Q: The target is a DUF2185 domain-containing protein from Frondihabitans.

Target sequence: MKNPFSRKKPAPEAPAALGTAANPMPYAKARPFKLSAEEIVDLGVPRSGCLATNRIVIDGAPIAFAQRDRDRVAPEDSGWRFFAGDEDDAYMDDVDNHGVYSLNTIANYDRIIIPILDAPPGTAWVREGDALIPDPMGYTENRD

Starting minibinder: MSLSKEEILKKAKEALELLFELVVKNGGSDEATKEMREYLAENDEILEALKKEFLKALRGYFGYRRYRKK

A model of the two together, with the target as the first chain:
């Protein structure tokens, strides 16, 4: 009975589908999110999850690169992965610099993502001014 | 240390799936993730496997960075 991963009871009742001020990763260091729970509003985006770096949710940096992966880890995983674009190799290799979020949470951090959220898996996007446009380099498949 | 490598991996994948569910359904609050976090704090092998599975989920950017560094 010590396996919380096989929980069958329903999630607690709350308007928590909008997002959270807390880092949801169980191993992440406790750091204050840039936006509080009171600052997160419903932006009408799909109810699914994504990955993002702490450059976005802790430091408040604008999103410069986004990709919708074909490989997903859960039914609730949209495949979206968001990056500020300035994360170096060491930053990216540290699992504590990343987190799982709702799409609504990340949209509250940077509204630039909203127009692209319905794009299919296997697409990549870069910031050009006030918009995310298709990455001229294209989508990177996991080939290694 | 009675768990096999297969059981450890299975539990790590189940934890990652649950994390996405909790985030989407209740925002991943401290209250919602408490049991998971306490379990992982007591189970280092599963926590390490979870970290590896999580980094695999980032492979899109990981592959993109590798490509772009040329």
């Amino acid at each position: 009975m010590k396996n919380p991963f096989s929980r069958k009871k329903p999630a607690p009742e709350a308007p928590a589908a909008l997002g959270t001020a807390a880092n949801p990763m169980p191993y992440a260091k406790a750091r204050p999110f840039k936006l509080s729970a009171e600052e997160i509003v419903d932006l009408g985006v799909p109810r699914s999850g994504c990955l993002a770096t702490n450059r976005i949710v802790i430091d408040g940096a604008p999103i410069a690169f986004a990709q919708r992966d074909r490989d997903r880890v859960a039914p609730e995983d949209s495949g979206w992965r968001f990056f500020a674009g300035d994360e170096d190799d060491a930053y990216m290799d540290d699992v504590d610099n990343h987190g799982v979020y709702s799409l609504n949470t990340i949209a509250n951090y940077d509204r630039i993502i909203i127009p692209i959220l319905d794009a299919p898996p296997g697409t990549a996007w870069v910031r050009e001014g006030d918009a995310l446009i298709p990455d001229p380099m294209g989508y990177t498949e996991n080939r290694d | 240390m009675s768990l096999s490598k297969e059981e450890i991996l299975k539990k790590a994948k189940e934890a990652l799936e649950l994390l996405f569910e909790l985030v989407v359904k209740n925002g991943g609050s401290d209250e919602a993730t408490k049991e998971m976090r306490e379990y992982l704090a007591e189970n280092d092998e599963i926590l390490e496997a979870l970290k590896k599975e999580f980094l695999k989920a980032l492979r899109g950017y990981f592959g993109y960075r590798r490509y772009r560094k040329k």

A: All structures and effects here are computed predictions, with no experimental confirmation.

Q: If we swap in R65→N and R66→K, does the binder hold onto the target any differently?

A: Not really; the predicted hold is about the same. In the binder's third helix, N65 replaces a salt bridge to target D89 with a hydrogen bond, which may be an adequate substitute. Neither side chain at 66 makes a lasting contact. The starting design remains the parent sequence.

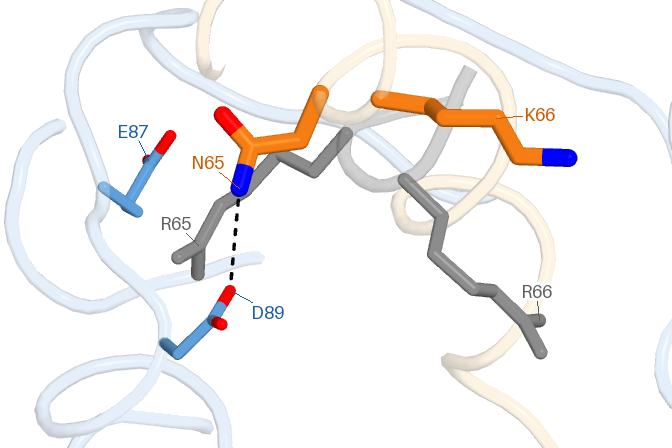
R65→N and R66→K near target E87 and D89, with old side chains gray, new ones orange and target residues blue. Here and below, any dashes link polar atoms that lie close in one sampled model; a bond that most other predictions lack is treated as absent in the text.

Q: Does G60→V enhance binding?

A: No, predicted binding is essentially unaltered. Glycine in the third helix only grazes the target, while valine rests against its Q67, D69, R81, F83 and N142. However, the backbone of binder A57 loses a hydrogen bond to target R81, possibly offsetting the added packing. The mutation is not kept.

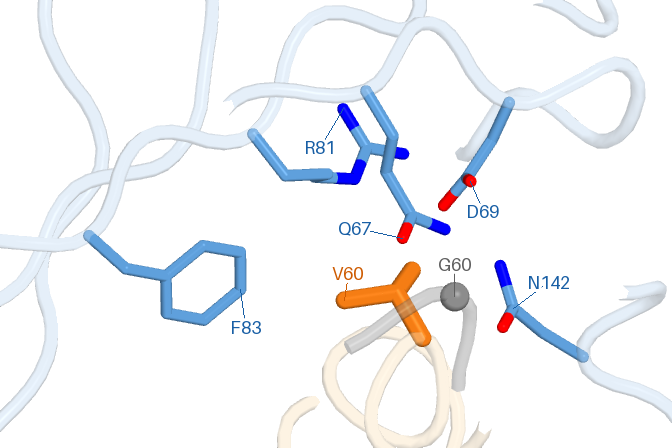
G60→V with target Q67, D69, R81, F83 and N142.

Q: Does the L58→A variant show enhanced affinity over the parent sequence?

A: Yes, predicted affinity is enhanced. Leucine touches target L51 and H98, and alanine reaches only H98. Nearby, though, binder L55 now meets target D93, and binder R59 leaves N142 to lie against M92 and form a salt bridge with D93. The smaller side chain may let the third helix settle more favorably. This variant becomes the parent sequence.

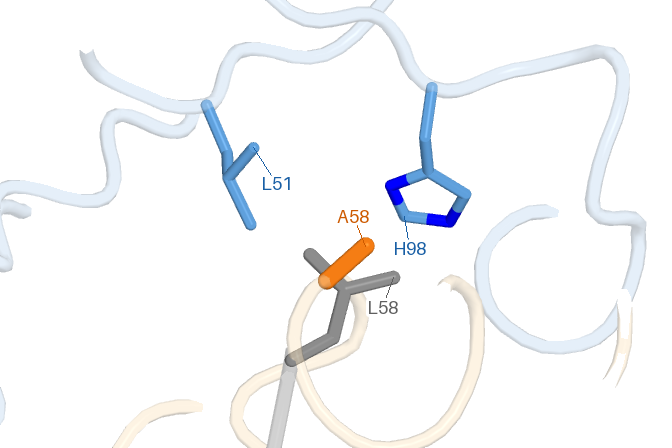
L58→A with target L51 and H98.

Q: With Y39→R, does the binder hold on any differently?

A: Yes, it is predicted to lose hold. The tyrosine, in the second helix, lies against P4 and F5 near the target's N-terminus. Arginine finds no stable partner, and binder M36 also loses F5. An aromatic ring probably suits this nonpolar patch better than a charge, and Y39 stays.

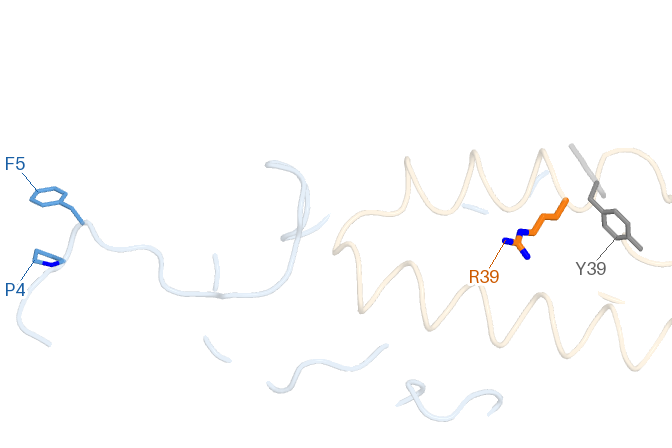
Y39→R with target P4 and F5.

Q: Do E35→M and F62→H together enhance binding?

A: No, they reduce predicted binding. In the second helix, E35 only brushes target R7; methionine reaches F5, while binder M36 loses it. In the third, histidine keeps phenylalanine's contacts with target T140 and N142 but not R143. Either mutation could be responsible, and both are dropped.

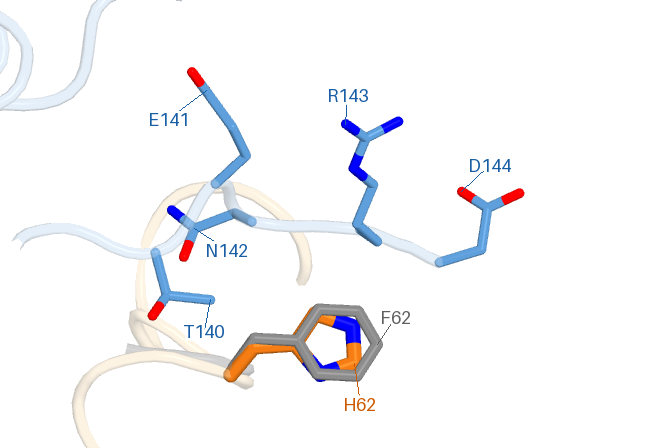
F62→H with the target stretch from T140 to D144.

Q: Does the variant with F20→R and G60→N show enhanced affinity?

A: No, predicted affinity is greatly diminished. F20, in the first helix, normally nestles among target G49, L51, V73, A74, E76, D77 and V100, while G60 makes only glancing contact. The variant has no reliable modelled placement, so its contacts cannot be interpreted. Losing the ring is a plausible cause, but this pair cannot establish that.

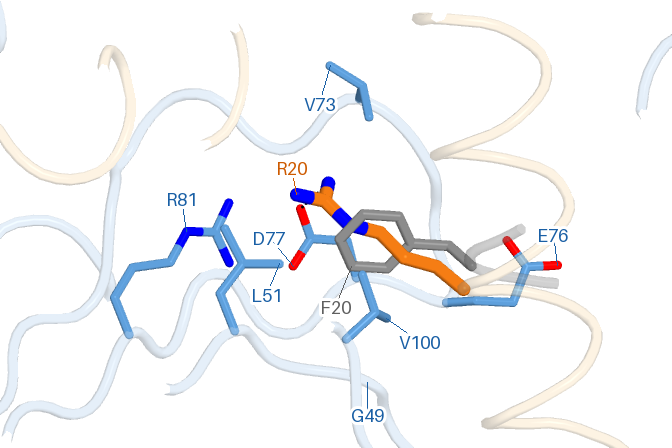
F20→R with target G49, L51, V73, E76, D77, R81 and V100.

Q: If we swap in E17→Q and Y64→L, does the hold change?

A: Not really, according to the prediction. Q17, in the first helix, keeps target A74, loses P75 and hydrogen-bonds to the backbone of V73. L64 preserves tyrosine's packing against target F65, F83, G85 and M92 but cannot hydrogen-bond to E87. A gain and a loss may cancel, or both may be minor. The parent sequence stands.

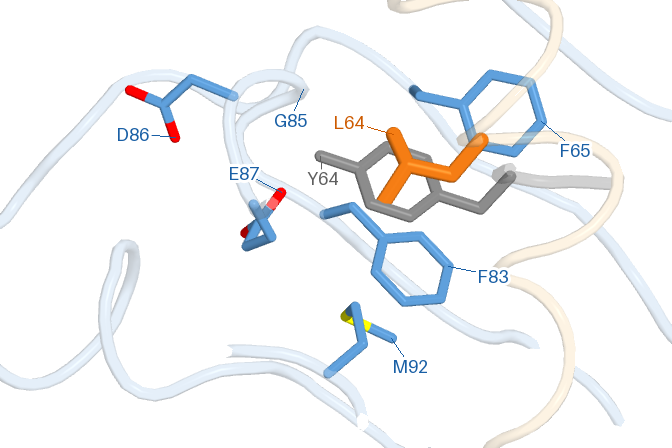
Y64→L with target F65, F83, G85, D86, E87 and M92.

Q: Does combining K51→R with F54→N enhance binding?

A: No, predicted binding falls. Binder R51 retains lysine's contacts with target Y27 and V95 and adds a salt bridge to D96. F54, in the third helix, covers target M25, L51, V95 and H98 through V100; asparagine keeps only M25 and V95, adding a hydrogen bond to Y27. Binder R59 also loses its salt bridge. The new polar contacts apparently cannot make up for these losses, though neither mutation is isolated.

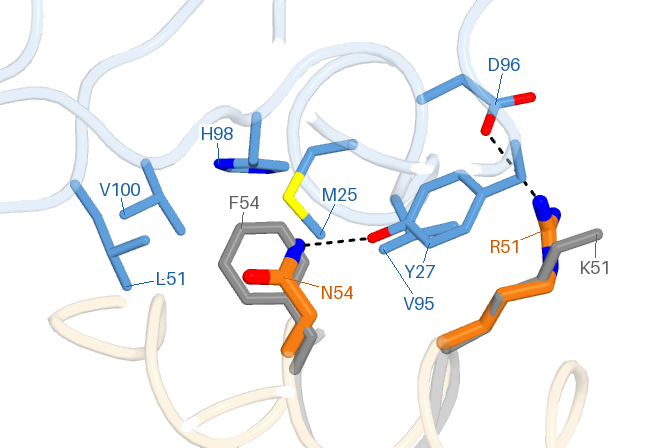
K51→R and F54→N with target M25, Y27, L51, V95, D96, H98 and V100.

Q: Does the R37→Y and F54→Q variant show enhanced affinity over the parent sequence?

A: No, the expected affinity drops sharply. Position 37, in the second helix, trades target P26 for M25 and Y27. Q54 hydrogen-bonds to target Y27 and the H98 backbone but loses M25 and V95. The binder shifts, and its first helix loses contacts with target P24 and M25. This again suggests that 54 prefers a nonpolar ring, although Y37 may share the blame.

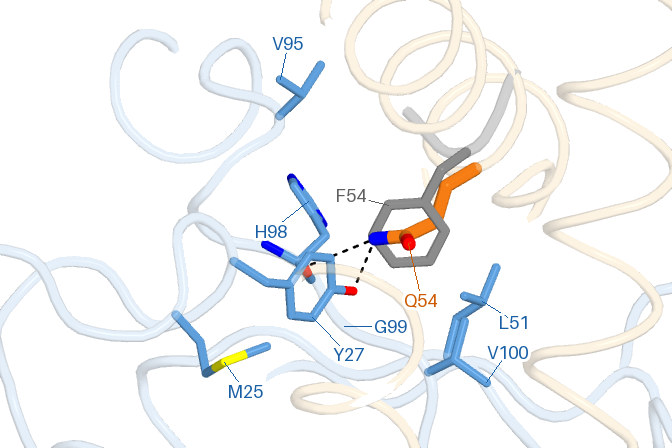
F54→Q with target M25, Y27, L51, V95, H98, G99 and V100.

Q: With R37→M and K51→L, does the binder hold on any differently?

A: Yes, its predicted hold is far weaker. M37 touches target Y27 instead of P26, while binder L51 keeps V95 but loses Y27. The binder again moves, losing first-helix contacts with target P24 and M25. Both variants replacing R37 fare very badly, hinting that it helps position the binder, but each carries another mutation.

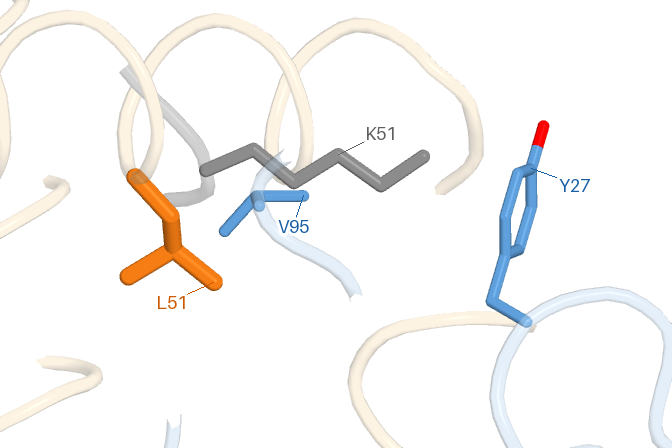
K51→L with target Y27 and V95.

Q: Does F20→R alone enhance binding?

A: No, it greatly reduces predicted binding. Arginine forms a salt bridge with target D77, but gives up the ring's contacts with G49, L51, V73 and A74 and approaches the like-charged R81. The binder is displaced as well. Despite its acidic residues, this site seems to need hydrophobic filling, and this mutation could by itself explain the earlier result with G60→N.

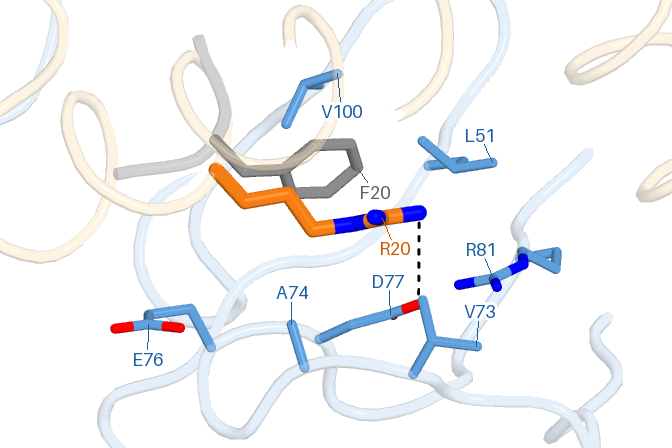
F20→R with target L51, V73, A74, E76, D77, R81 and V100.

Q: Does the variant with E31→D and M36→K show enhanced affinity?

A: No, predicted affinity is diminished. Both sit in the second helix. Position 31 has no persistent contact either way, whereas lysine loses methionine's contact with target F5, and the binder shifts. A charge beside that ring is the likelier cause, though the mutations are not separated.

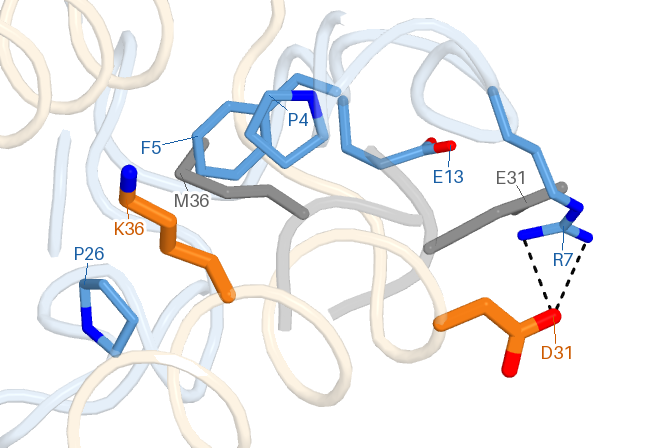
E31→D and M36→K with target P4, F5, R7, E13 and P26.

Q: If we swap in G63→Y and R68→K, is the hold any different?

A: Not really; the modelled hold is similar, although the binder moves. Glycine in the third helix skims target F65, Q67 and T140, and tyrosine finds no consistent partner. In the binder's tail, K68 lies against target M137, giving up arginine's salt bridge to D89 and hydrogen bond to the E87 backbone. Neither mutation is kept.

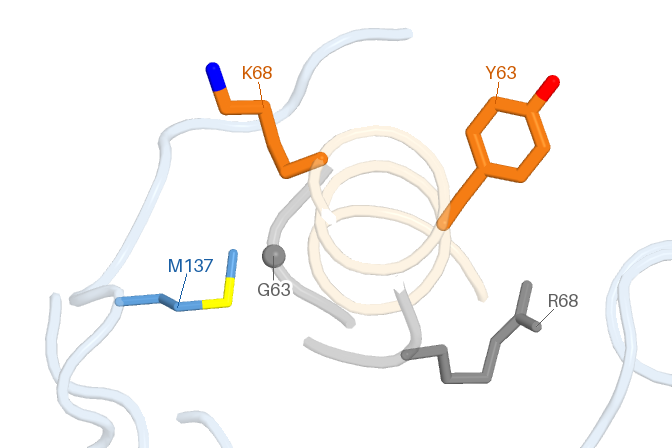
G63→Y and R68→K with target M137.

Q: Does G63→Y by itself enhance binding?

A: No, predicted binding is about unchanged. Tyrosine again fails to engage the target. Binder Y61 gains target F65, while binder F62 loses R143 and Y64 loses F83 and G85. Bulk at 63 appears tolerated without helping, and the matching outcomes suggest that R68→K matters little.

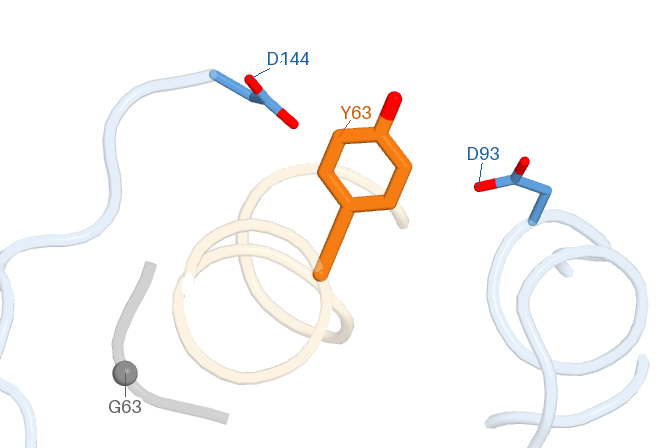
G63→Y with target D93 and D144.

Q: Does the E17→Q and G63→R variant show enhanced affinity over the parent sequence?

A: Yes, computed affinity is enhanced. Q17 again hydrogen-bonds to the backbone of target V73. Where glycine hardly makes contact, R63 lies along target M137 and hydrogen-bonds to its backbone and to T140, and the binder repositions. Arginine's long, flexible donor side chain may suit this loop better than tyrosine. Neither mutation is tested alone, so they share the credit, and this becomes the parent sequence.

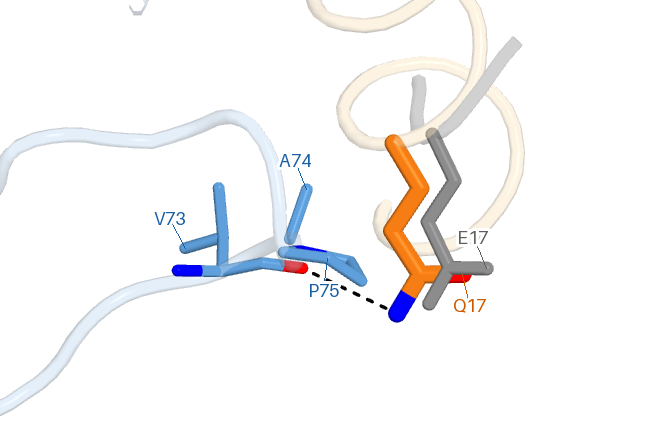
E17→Q with target V73, A74 and P75.

Q: With S29→P and K70→R, does the binder hold on any differently?

A: Yes, it is predicted to lose much of its hold. S29, in the loop after the first helix, only grazes target T20, and neither proline nor either residue at 70 has a lasting contact. Direct contacts therefore do not explain the drop. Proline may distort the loop: the binder shifts, its A41 and L47 lose target P26, and its K25 loses a salt bridge to E76.

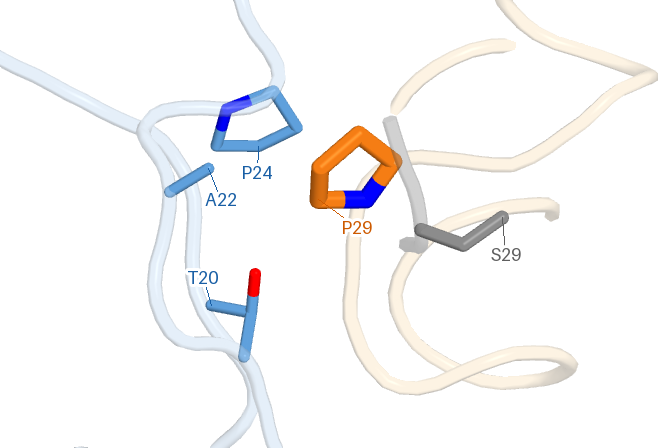
S29→P with target T20, A22 and P24.

Q: Do R59→Y and Y61→E enhance binding?

A: No, they reduce predicted binding. Position 59 leaves target N142 and R143 for M92 and a hydrogen bond to D93. Y61, in the third helix, lies against target F65, F83 and M92 and hydrogen-bonds to G85 and E87. Glutamate abandons these, bonding to Y139 but nearing the like-charged D69, and the binder shifts. Lost aromatic packing and repulsion are plausible causes, but Y59 may contribute.

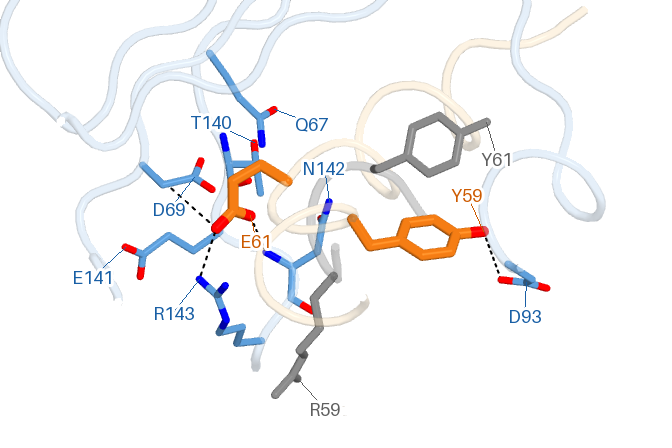
R59→Y and Y61→E with target Q67, D69, D93 and T140 through R143.

Q: Does the G60→S variant show enhanced affinity over the parent sequence?

A: No, predicted affinity is diminished. Serine turns glycine's light touch into packing against target F65 and Q67 and a hydrogen bond to the T140 backbone. Farther away, binder A41 and L47 lose target P26. The local contacts do not explain the decline, and size alone seems unlikely, since valine is tolerated in the starting design.

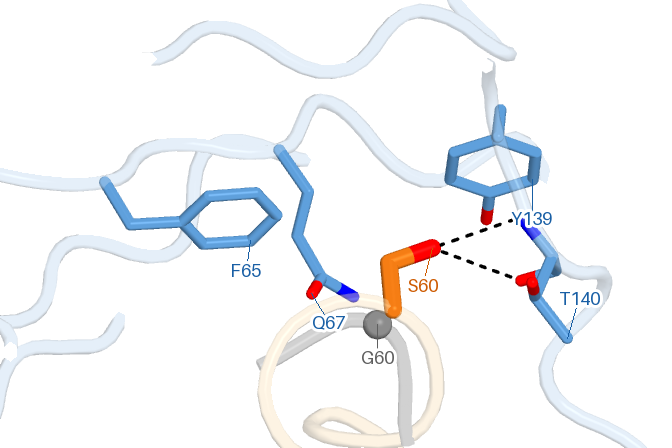
G60→S with target F65, Q67, Y139 and T140.

Q: Which design comes out best?

A: The one carrying L58→A, E17→Q and G63→R, which is predicted to bind better than the start.

Final sequence: MSLSKEEILKKAKEALQLLFELVVKNGGSDEATKEMREYLAENDEILEALKKEFLKAARGYFRYRRYRKK

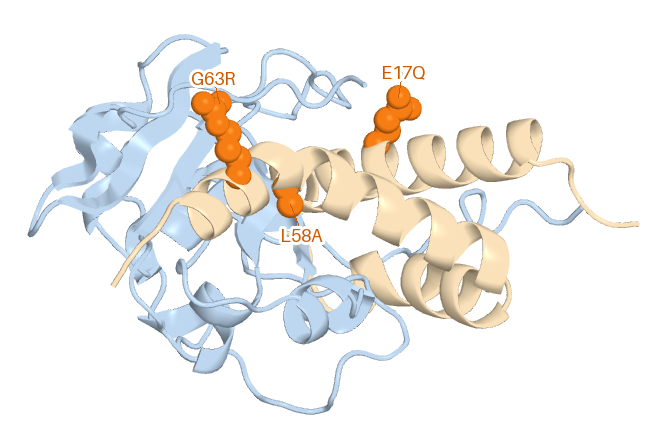
The final complex, with the target pale blue, the binder pale orange and side chains that differ from the start as orange spheres.

Q: What does this target want from a binder?

A: The predictions favor aromatic side chains on its nonpolar patches. The clearest cases, from single mutations, are binder F20 against target L51, V73 and V100, and binder Y39 against target F5. Paired mutations also support F54 over target M25, V95 and V100, and Y61 beside target F65, F83 and M92.

Around these, they favor a small alanine at binder position 58 and, as a pair, Q17 and R63, which hydrogen-bond to the backbone of target loops. More tentatively, they favor keeping binder R37 near target P26, methionine at 36 and glycine at 60.

They disfavor charged or polar replacements for the anchoring rings, even those that add a salt bridge or hydrogen bond, and possibly proline at binder position 29. Added contacts at one position are no guarantee of better predicted binding, because the rest of the interface can lose contacts in exchange.